The target was phytanoyl-CoA dioxygenase from Alphaproteobacteria.

Target sequence: MPLTLVTHGAQHLPAALSPADLATIEAALAHLPPDQPGLRLASLPALGPLLGPTGPIGRHAAVHQGAASRPVRAILFDKSATTNWALGWHQDRTIAVRRRIDMAGFGPWTMKSGIQHVAPPQSLLDAMVTLRLHLDPVDADNAPLLIAPGSHHHGRVAEADVATLVARCGIHPCLAARGDIWLYATPILHASDAATNPRHRRVLQLDYSADPLPDGLEWLGV

Starting minibinder sequence: MSWRLLIKVIRKNKDYGDVIVEYWENEKGFRMVKATSLDYSLREESIELDQFAFEVIKEVLSQ

This is the structural model for those sequences.
């Protein structure tokens, strides 16, 4: 049985990006500095038609979140021989916002590359999904995303419990061809090993939410 | 494929506190970095930590 978002927390969407979609994405990213492990992207206006809830990318989030679904954070990852990194098992814990507004249920606040982040109530993260758009193929020796299927059901997982939960859930390597999308529940436990045979592995990661933020707090957006 | 640890240091980062920075080599000679904040609440996708780790390793190797 293939993985599904609801049961396993992740779903493979093979060949979800057409060659024209890929060309549009690559043109929008062409001005960015090379040889970085990643870049936070505050705005991608050229991609609006692709990322909207009826577009070829955003519709995959909108199936789960409805018509109010929209991209709220974008990160370009690139792993290569010169930017080969590893990240151990974790779950995403923050959202990106335009500015800090203190309120109950939101905190701690952190700055990442000049962009304000905050840990929101877990219910907000539990309703989010993340799309990984694969611009290059990812084989087993080139650092596929690793997920713990089903771990998204457990809310915020304490550090002491992460290893035990991963062992119980098992590990799935999210292999991909160029043009594939991997969709996952944003709180899923995941990791990225270093590539044992590194080649360029560009991934455009997009978080999606249909939720408004309270009390004047504003999503950064994409 | 096996990895051999070359460098392990702790460095203070303005935003992530104390960070363990590791530098590894595999048997084909490929290198990689791993950066881990000692504050678990700050562990998530953290391209800034990766950038910091590469800078730390560059500094250590130049000494």
């Amino acid at each position: 049985m293939p993985l599904t978002l609801v049961t396993h927390g992740a779903q493979h969407l093979p060949a979800a990006l057409s060659p024209a979609d890929l060309a549009t994405i690559e043109a929008a990213l062409a001005h960015l500095p090379p040889d970085q492990p990643g870049l936070r992207l505050a705005s991608l206006p050229a991609l609006g038609p692709l990322l909207g809830p009826t577009g070829p990318i955003g519709r995959h989030a909108a199936v789960h979140q409805g018509a109010a679904s929209r991209p709220v954070r974008a990160i370009l990852f690139d792993k290569s021989a010169t930017t080969n990194w590893a990240l151990g098992w974790h779950q995403d814990r923050t959202i990106a916002v335009r500015r800090r507004i203190d309120m109950a249920g939101f905190g701690p606040w952190t700055m990442k590359s000049g962009i304000q982040h905050v840990a929101p109530p877990q219910s907000l993260l539990d309703a989010m999904v993340t799309l990984r758009l694969h611009l290059d193929p990812v084989d087993a020796d080139n650092a596929p995303l690793l997920i713990a299927p089903g771990s998204h059901h457990h809310g915020r997982v304490a550090e002491a419990d992460v290893a035990t939960l991963v062992a119980r859930c098992g590990i799935h390597p999210c292999l991909a061809a160029r043009g594939d999308i991997w969709l996952y529940a944003t709180p899923i436990l995941h990791a990225s090993d270093a590539a044992t045979n590194p080649r360029h592995r560009r991934v455009l990661q997009l978080d999606y939410s249909a939720d408004p933020l309270p009390d004047g707090l504003e999503w950064l957006g994409v | 494929m096996s990895w051999r640890l070359l460098i392990k240091v702790i460095r203070k980062n303005k935003d992530y506190g104390d960070v363990i920075v590791e530098y590894w080599e595999n048997e084909k000679g490929f290198r990689m970095v791993k950066a881990t904040s000692l504050d678990y609440s700050l562990r998530e996708e953290s391209i800034e930590l990766d950038q910091f780790a590469f800078e730390v390793i560059k500094e250590v190797l130049s000494q």

All structures here were computed, so every effect on binding is a prediction and not a measurement.

The first mutant carried F30N, in the binder's third strand, where the phenylalanine had rested against target loop residues N197 and P198. It scored below the starting design, which remained the current lead. The mutant could not be placed on the target with confidence, so its contacts were unknown. A small polar amide was probably a poor substitute for an aromatic ring lying against proline.

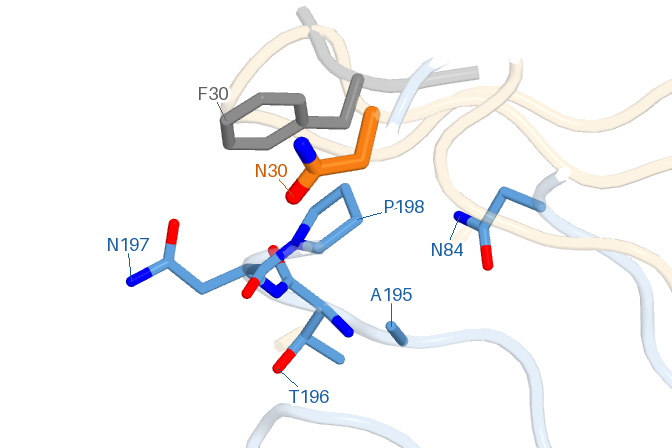
F30N overlaid on the earlier design's pose near target N197 and P198, with the old side chain gray, the new one orange and target residues blue. The close-ups each come from a single predicted structure, whose polar contacts are dashed; a bond that most other predictions lack is treated as absent in the text.

E44Q altered a binder loop glutamate that formed a salt bridge with target K112, touched T94, and hydrogen-bonded to T94 and the backbone of R93 and T94. Predicted affinity fell. No reliable pose emerged, but since glutamine keeps roughly the shape of glutamate, the missing negative charge was the likely cause.

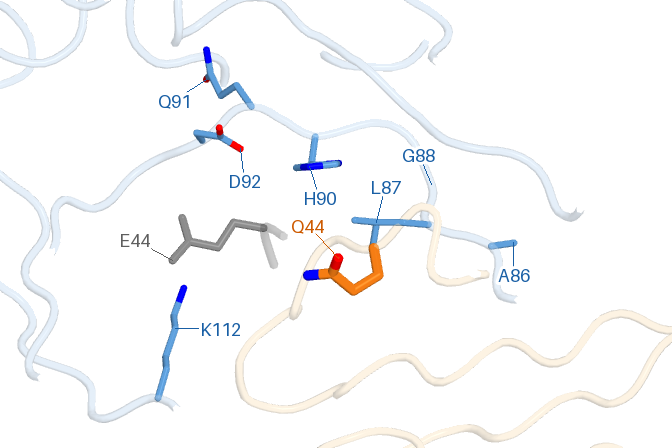
E44Q overlaid on the earlier design's pose, with target H90, Q91, D92 and K112.

In the same loop, Y40E replaced a tyrosine that lay against target R93, A158 and E159 and hydrogen-bonded to R93 and the V157 backbone. The mutant scored about level with the current lead and was not kept. The glutamate touched only E159, which suggested that the tyrosine's wider contacts added little net benefit.

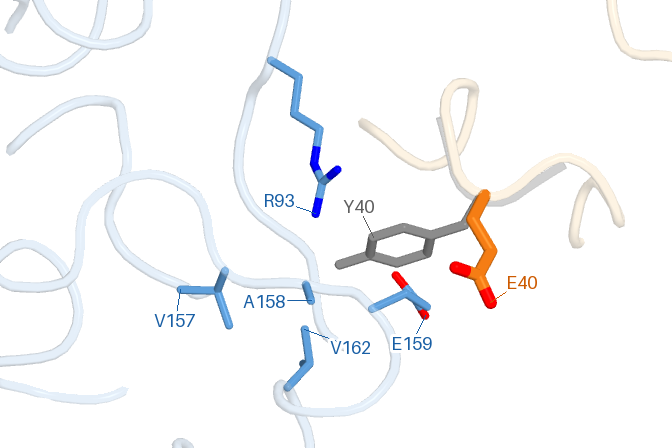
Y40E beside target R93, V157, A158, E159 and V162.

E45S shortened a binder loop residue that had formed salt bridges with target R40, R73 and K112 and leaned on I75. Predicted affinity hardly moved, and the glutamate stayed. The serine hydrogen-bonded to target H90 through both backbone and side chain, while binder V33 lost contact with target W85. Either the new bonds made up for the salt bridges, or those bridges had been worth little.

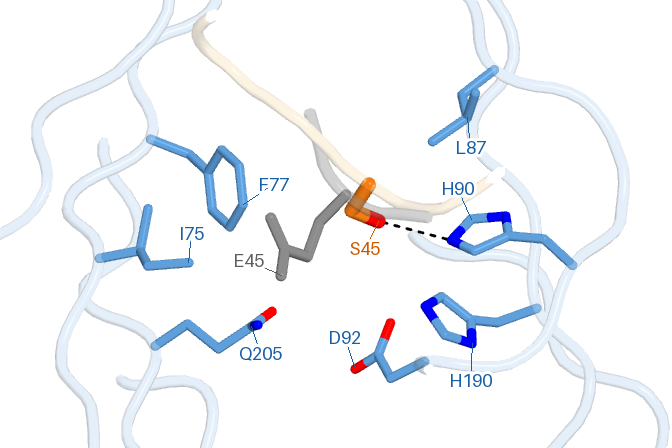
E45S among target I75, F77, L87 and H90.

I47L swapped isomers in the binder's helix, where isoleucine sat against target G38, L39, R40, I75 and F77. The change was expected to leave affinity about the same and was not carried forward. Leucine reached all of these except R40, and binder V33 again parted from target W85. This largely nonpolar patch seemed to accept either branching pattern.

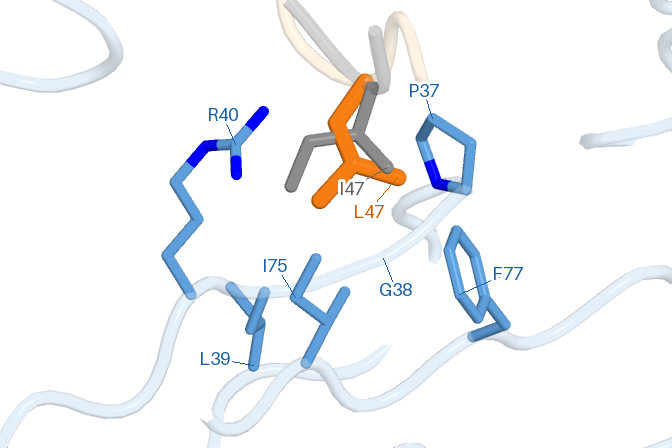
I47L with target G38, L39, R40, I75 and F77.

On the binder's second strand, N26Y replaced an asparagine that hydrogen-bonded to the backbone of target T196. It was predicted to weaken binding. The modelled placement was too uncertain to read contacts from. The much larger tyrosine may have been unable to reproduce the short amide's bond to the target backbone.

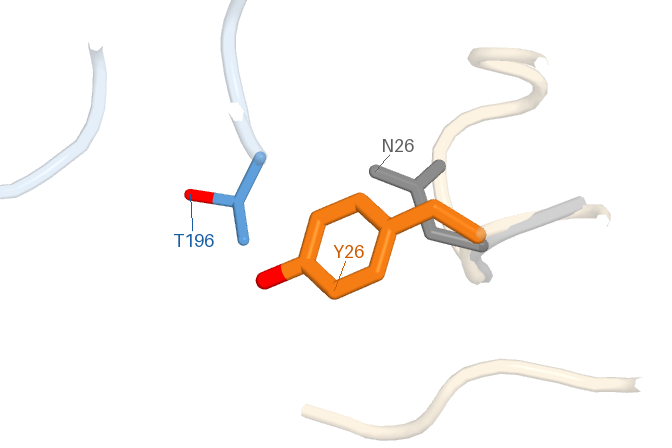
N26Y overlaid on the earlier design's pose, next to target T196.

I47K put a positive charge at the helix position whose isoleucine met target G38, L39, R40, I75 and F77. Predicted affinity held roughly steady, so the starting design was still the current lead. Lysine touched only G38 and L39, and binder V33 lost target W85. However, binder E44 now lay against target K112, and binder E45 gained contact with target F77 and a salt bridge to R132. These gains in the loop may have offset the losses.

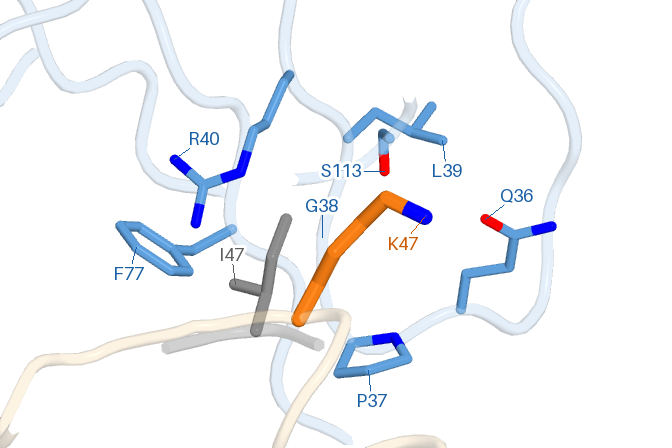
I47K near target G38, L39, R40 and F77.

D50I changed an aspartate in the binder's helix that rested against target P37 and W85. This mutant scored far above the starting design and became the current lead. Isoleucine kept both contacts and also reached target L87, although binder V33 no longer touched W85. Holding a carboxylate against proline and tryptophan rings costs it favorable contact with water, so a branched hydrocarbon probably suited this surface much better.

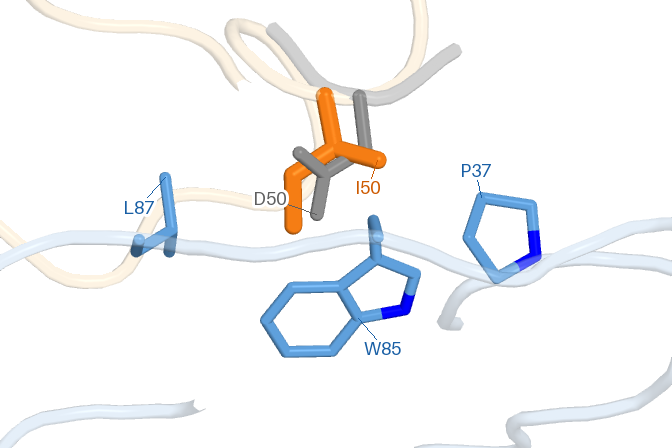
D50I beside target P37, W85 and L87.

With D50I in place, F54L trimmed a residue one helical turn further on, whose ring contacted target T83 and W85. No real shift in affinity was predicted, and phenylalanine was retained. Leucine touched target P37 and T83. Among other adjustments, binder V33 and E45 picked up contacts with target W85, while binder I50 lost target L87. An aromatic ring appeared to be optional here.

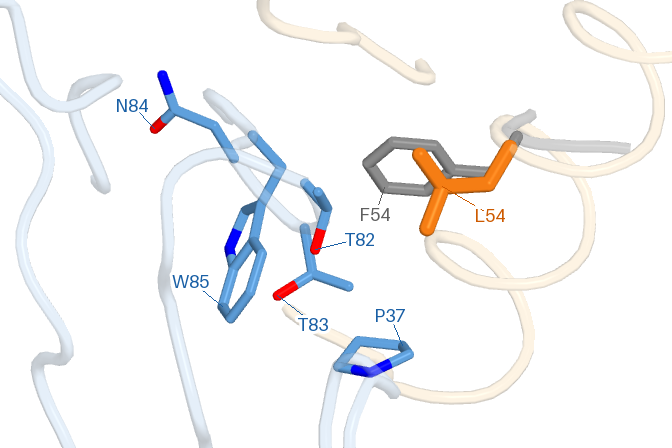
F54L with target P37, T83, N84 and W85.

K34R exchanged one basic residue for another on the binder's third strand, where lysine touched target A86. The mutant scored on a par with the current lead and was set aside. Arginine made the same contact, and binder Y40 slipped away from target A158. Neither basic side chain formed a salt bridge with the target, which may explain why they were interchangeable.

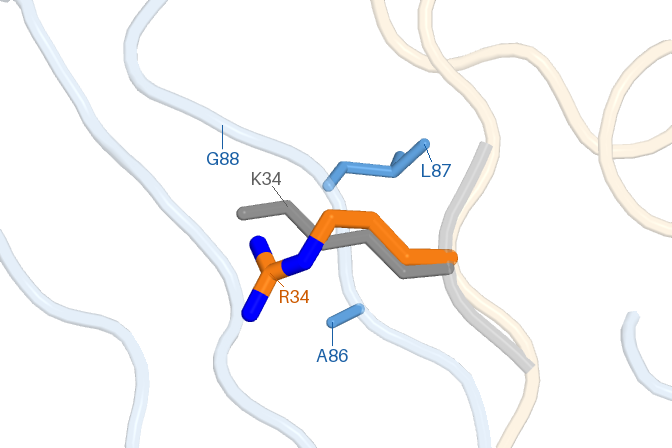
K34R alongside target A86, L87 and G88.

I47S placed a small polar residue where the current lead's isoleucine covered target G38, L39, I75 and F77. This was expected to reduce affinity. Serine reached only G38. Binder Y40 also lost target V157 and A158, and binder I50 lost L87, although contacts with target W85 and A86 formed elsewhere. Unlike leucine or the long stem of lysine, serine offers almost no hydrocarbon, and it probably left the patch too bare.

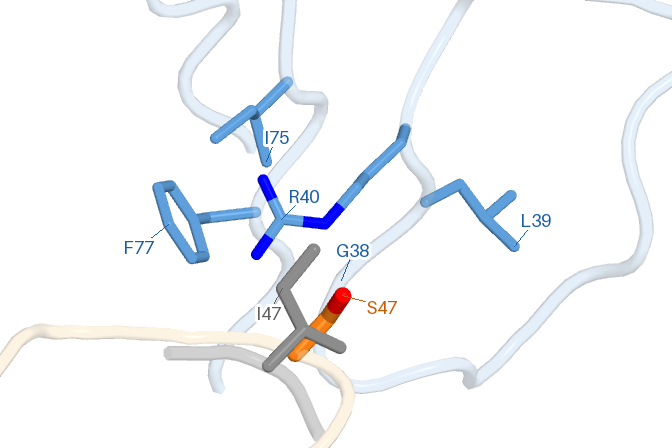
I47S facing target G38, L39, R40, I75 and F77.

I50Y introduced an aromatic ring at the helix position where isoleucine contacted target P37, W85 and L87. Predicted affinity fell, so isoleucine stayed. Tyrosine kept P37 and W85 but not L87. Binder E45 gained a hydrogen bond to W85, while binder Y40 lost its contacts with target V157, A158 and V162. The site seemed to prefer a compact aliphatic group, perhaps because a bulky ring altered how the binder sat.

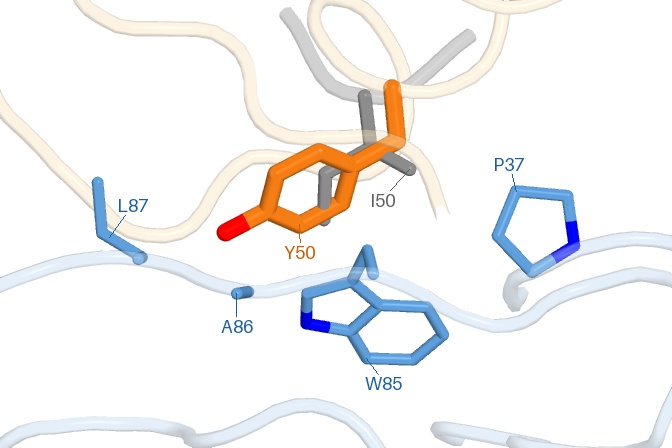
I50Y near target P37, W85, A86 and L87.

I47P put proline near the start of the binder's helix, in place of the isoleucine lying on target G38, L39, I75 and F77. It was predicted to strengthen binding greatly, making I47P+D50I the current lead. Proline contacted target G38, R40, I75 and F77. Binder E44 gained a salt bridge to target R40, and binder M32 and V33 met target A86 and W85, respectively, while contacts with target L87, V157 and A158 were lost. The contacts alone did not explain so large an effect. Proline is often well suited to a helix's first turn, and it may have stiffened the junction with the loop while still presenting a nonpolar surface.

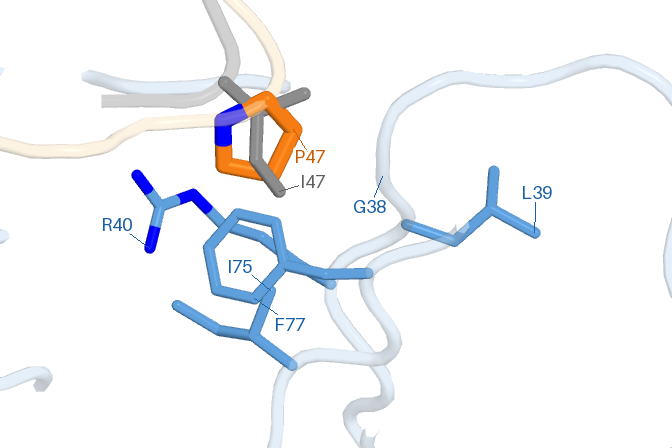
I47P against target G38, L39, R40, I75 and F77.

E44F replaced the binder loop glutamate that now formed salt bridges with target R40 and K112. The mutant scored far below the current lead. Phenylalanine merely rested against K112, and binder V33 lost target W85. New hydrogen bonds from binder E45 to target H90 and from binder S46 to target R40 evidently did not compensate. Together with E44Q, this pointed to a need for negative charge beside these basic residues.

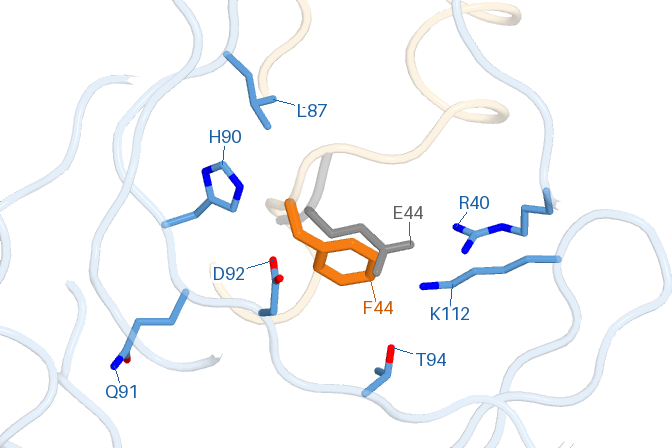
E44F among target R40, H90, T94 and K112.

A35I enlarged an alanine on the binder's third strand that only grazed target A86 and L87. Predicted affinity rose, and the change was kept. Isoleucine lay against target W85 and made a backbone-to-backbone hydrogen bond with A86. Binder Y40, R43 and I50 gained contacts with target H90, the W89 backbone and F77, respectively, while binder W3, M32 and V33 lost those with target A194, A86 and W85. A β-branched residue favors strand geometry, so it plausibly extended the pairing with the target while also covering the tryptophan.

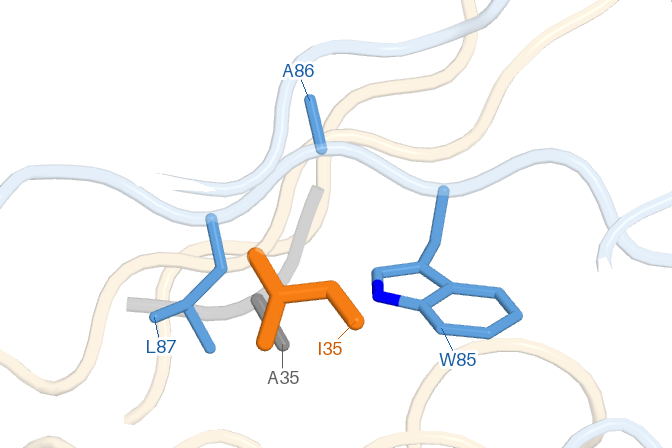
A35I beside target W85, A86 and L87.

The best design overall was A35I+I47P+D50I, which scored far above the starting design and had a confidently predicted interface.

Final sequence: MSWRLLIKVIRKNKDYGDVIVEYWENEKGFRMVKITSLDYSLREESPELIQFAFEVIKEVLSQ

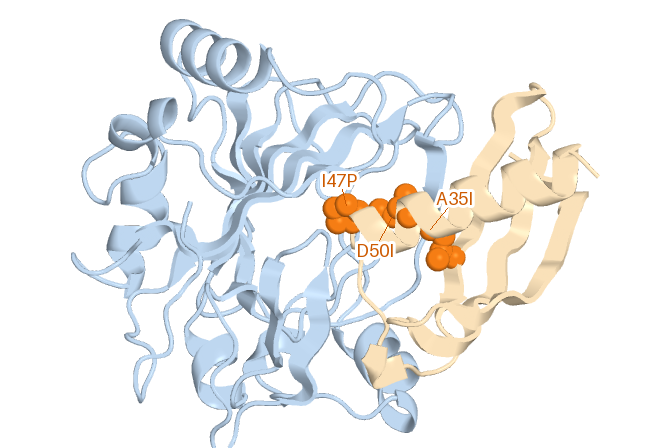
The whole final complex, with the target pale blue, the binder pale orange and the side chains of A35I+I47P+D50I as orange spheres.

For this target, the predictions favored a binder whose third strand bonded through the backbone of R31, V33 and I35 to target N84 and A86, supported by compact nonpolar side chains. Isoleucine was preferred at binder position 35, against target W85, and at position 50, against target P37, F77 and W85. Proline did best at position 47, over target G38, L39, R40 and I75. The predictions also favored keeping an acid at binder position 44 for target R40 and K112, phenylalanine at 30 for target N197 and P198, and asparagine at 26 for the target T196 backbone, although the last two each rested on one mutant with an uncertain pose. Binder positions 34, 40, 45 and 54 tolerated the substitutions tried. The choices to avoid were an uncharged residue at 44, aspartate or bulky tyrosine at 50, a small polar residue at 30 or 47, and tyrosine at 26.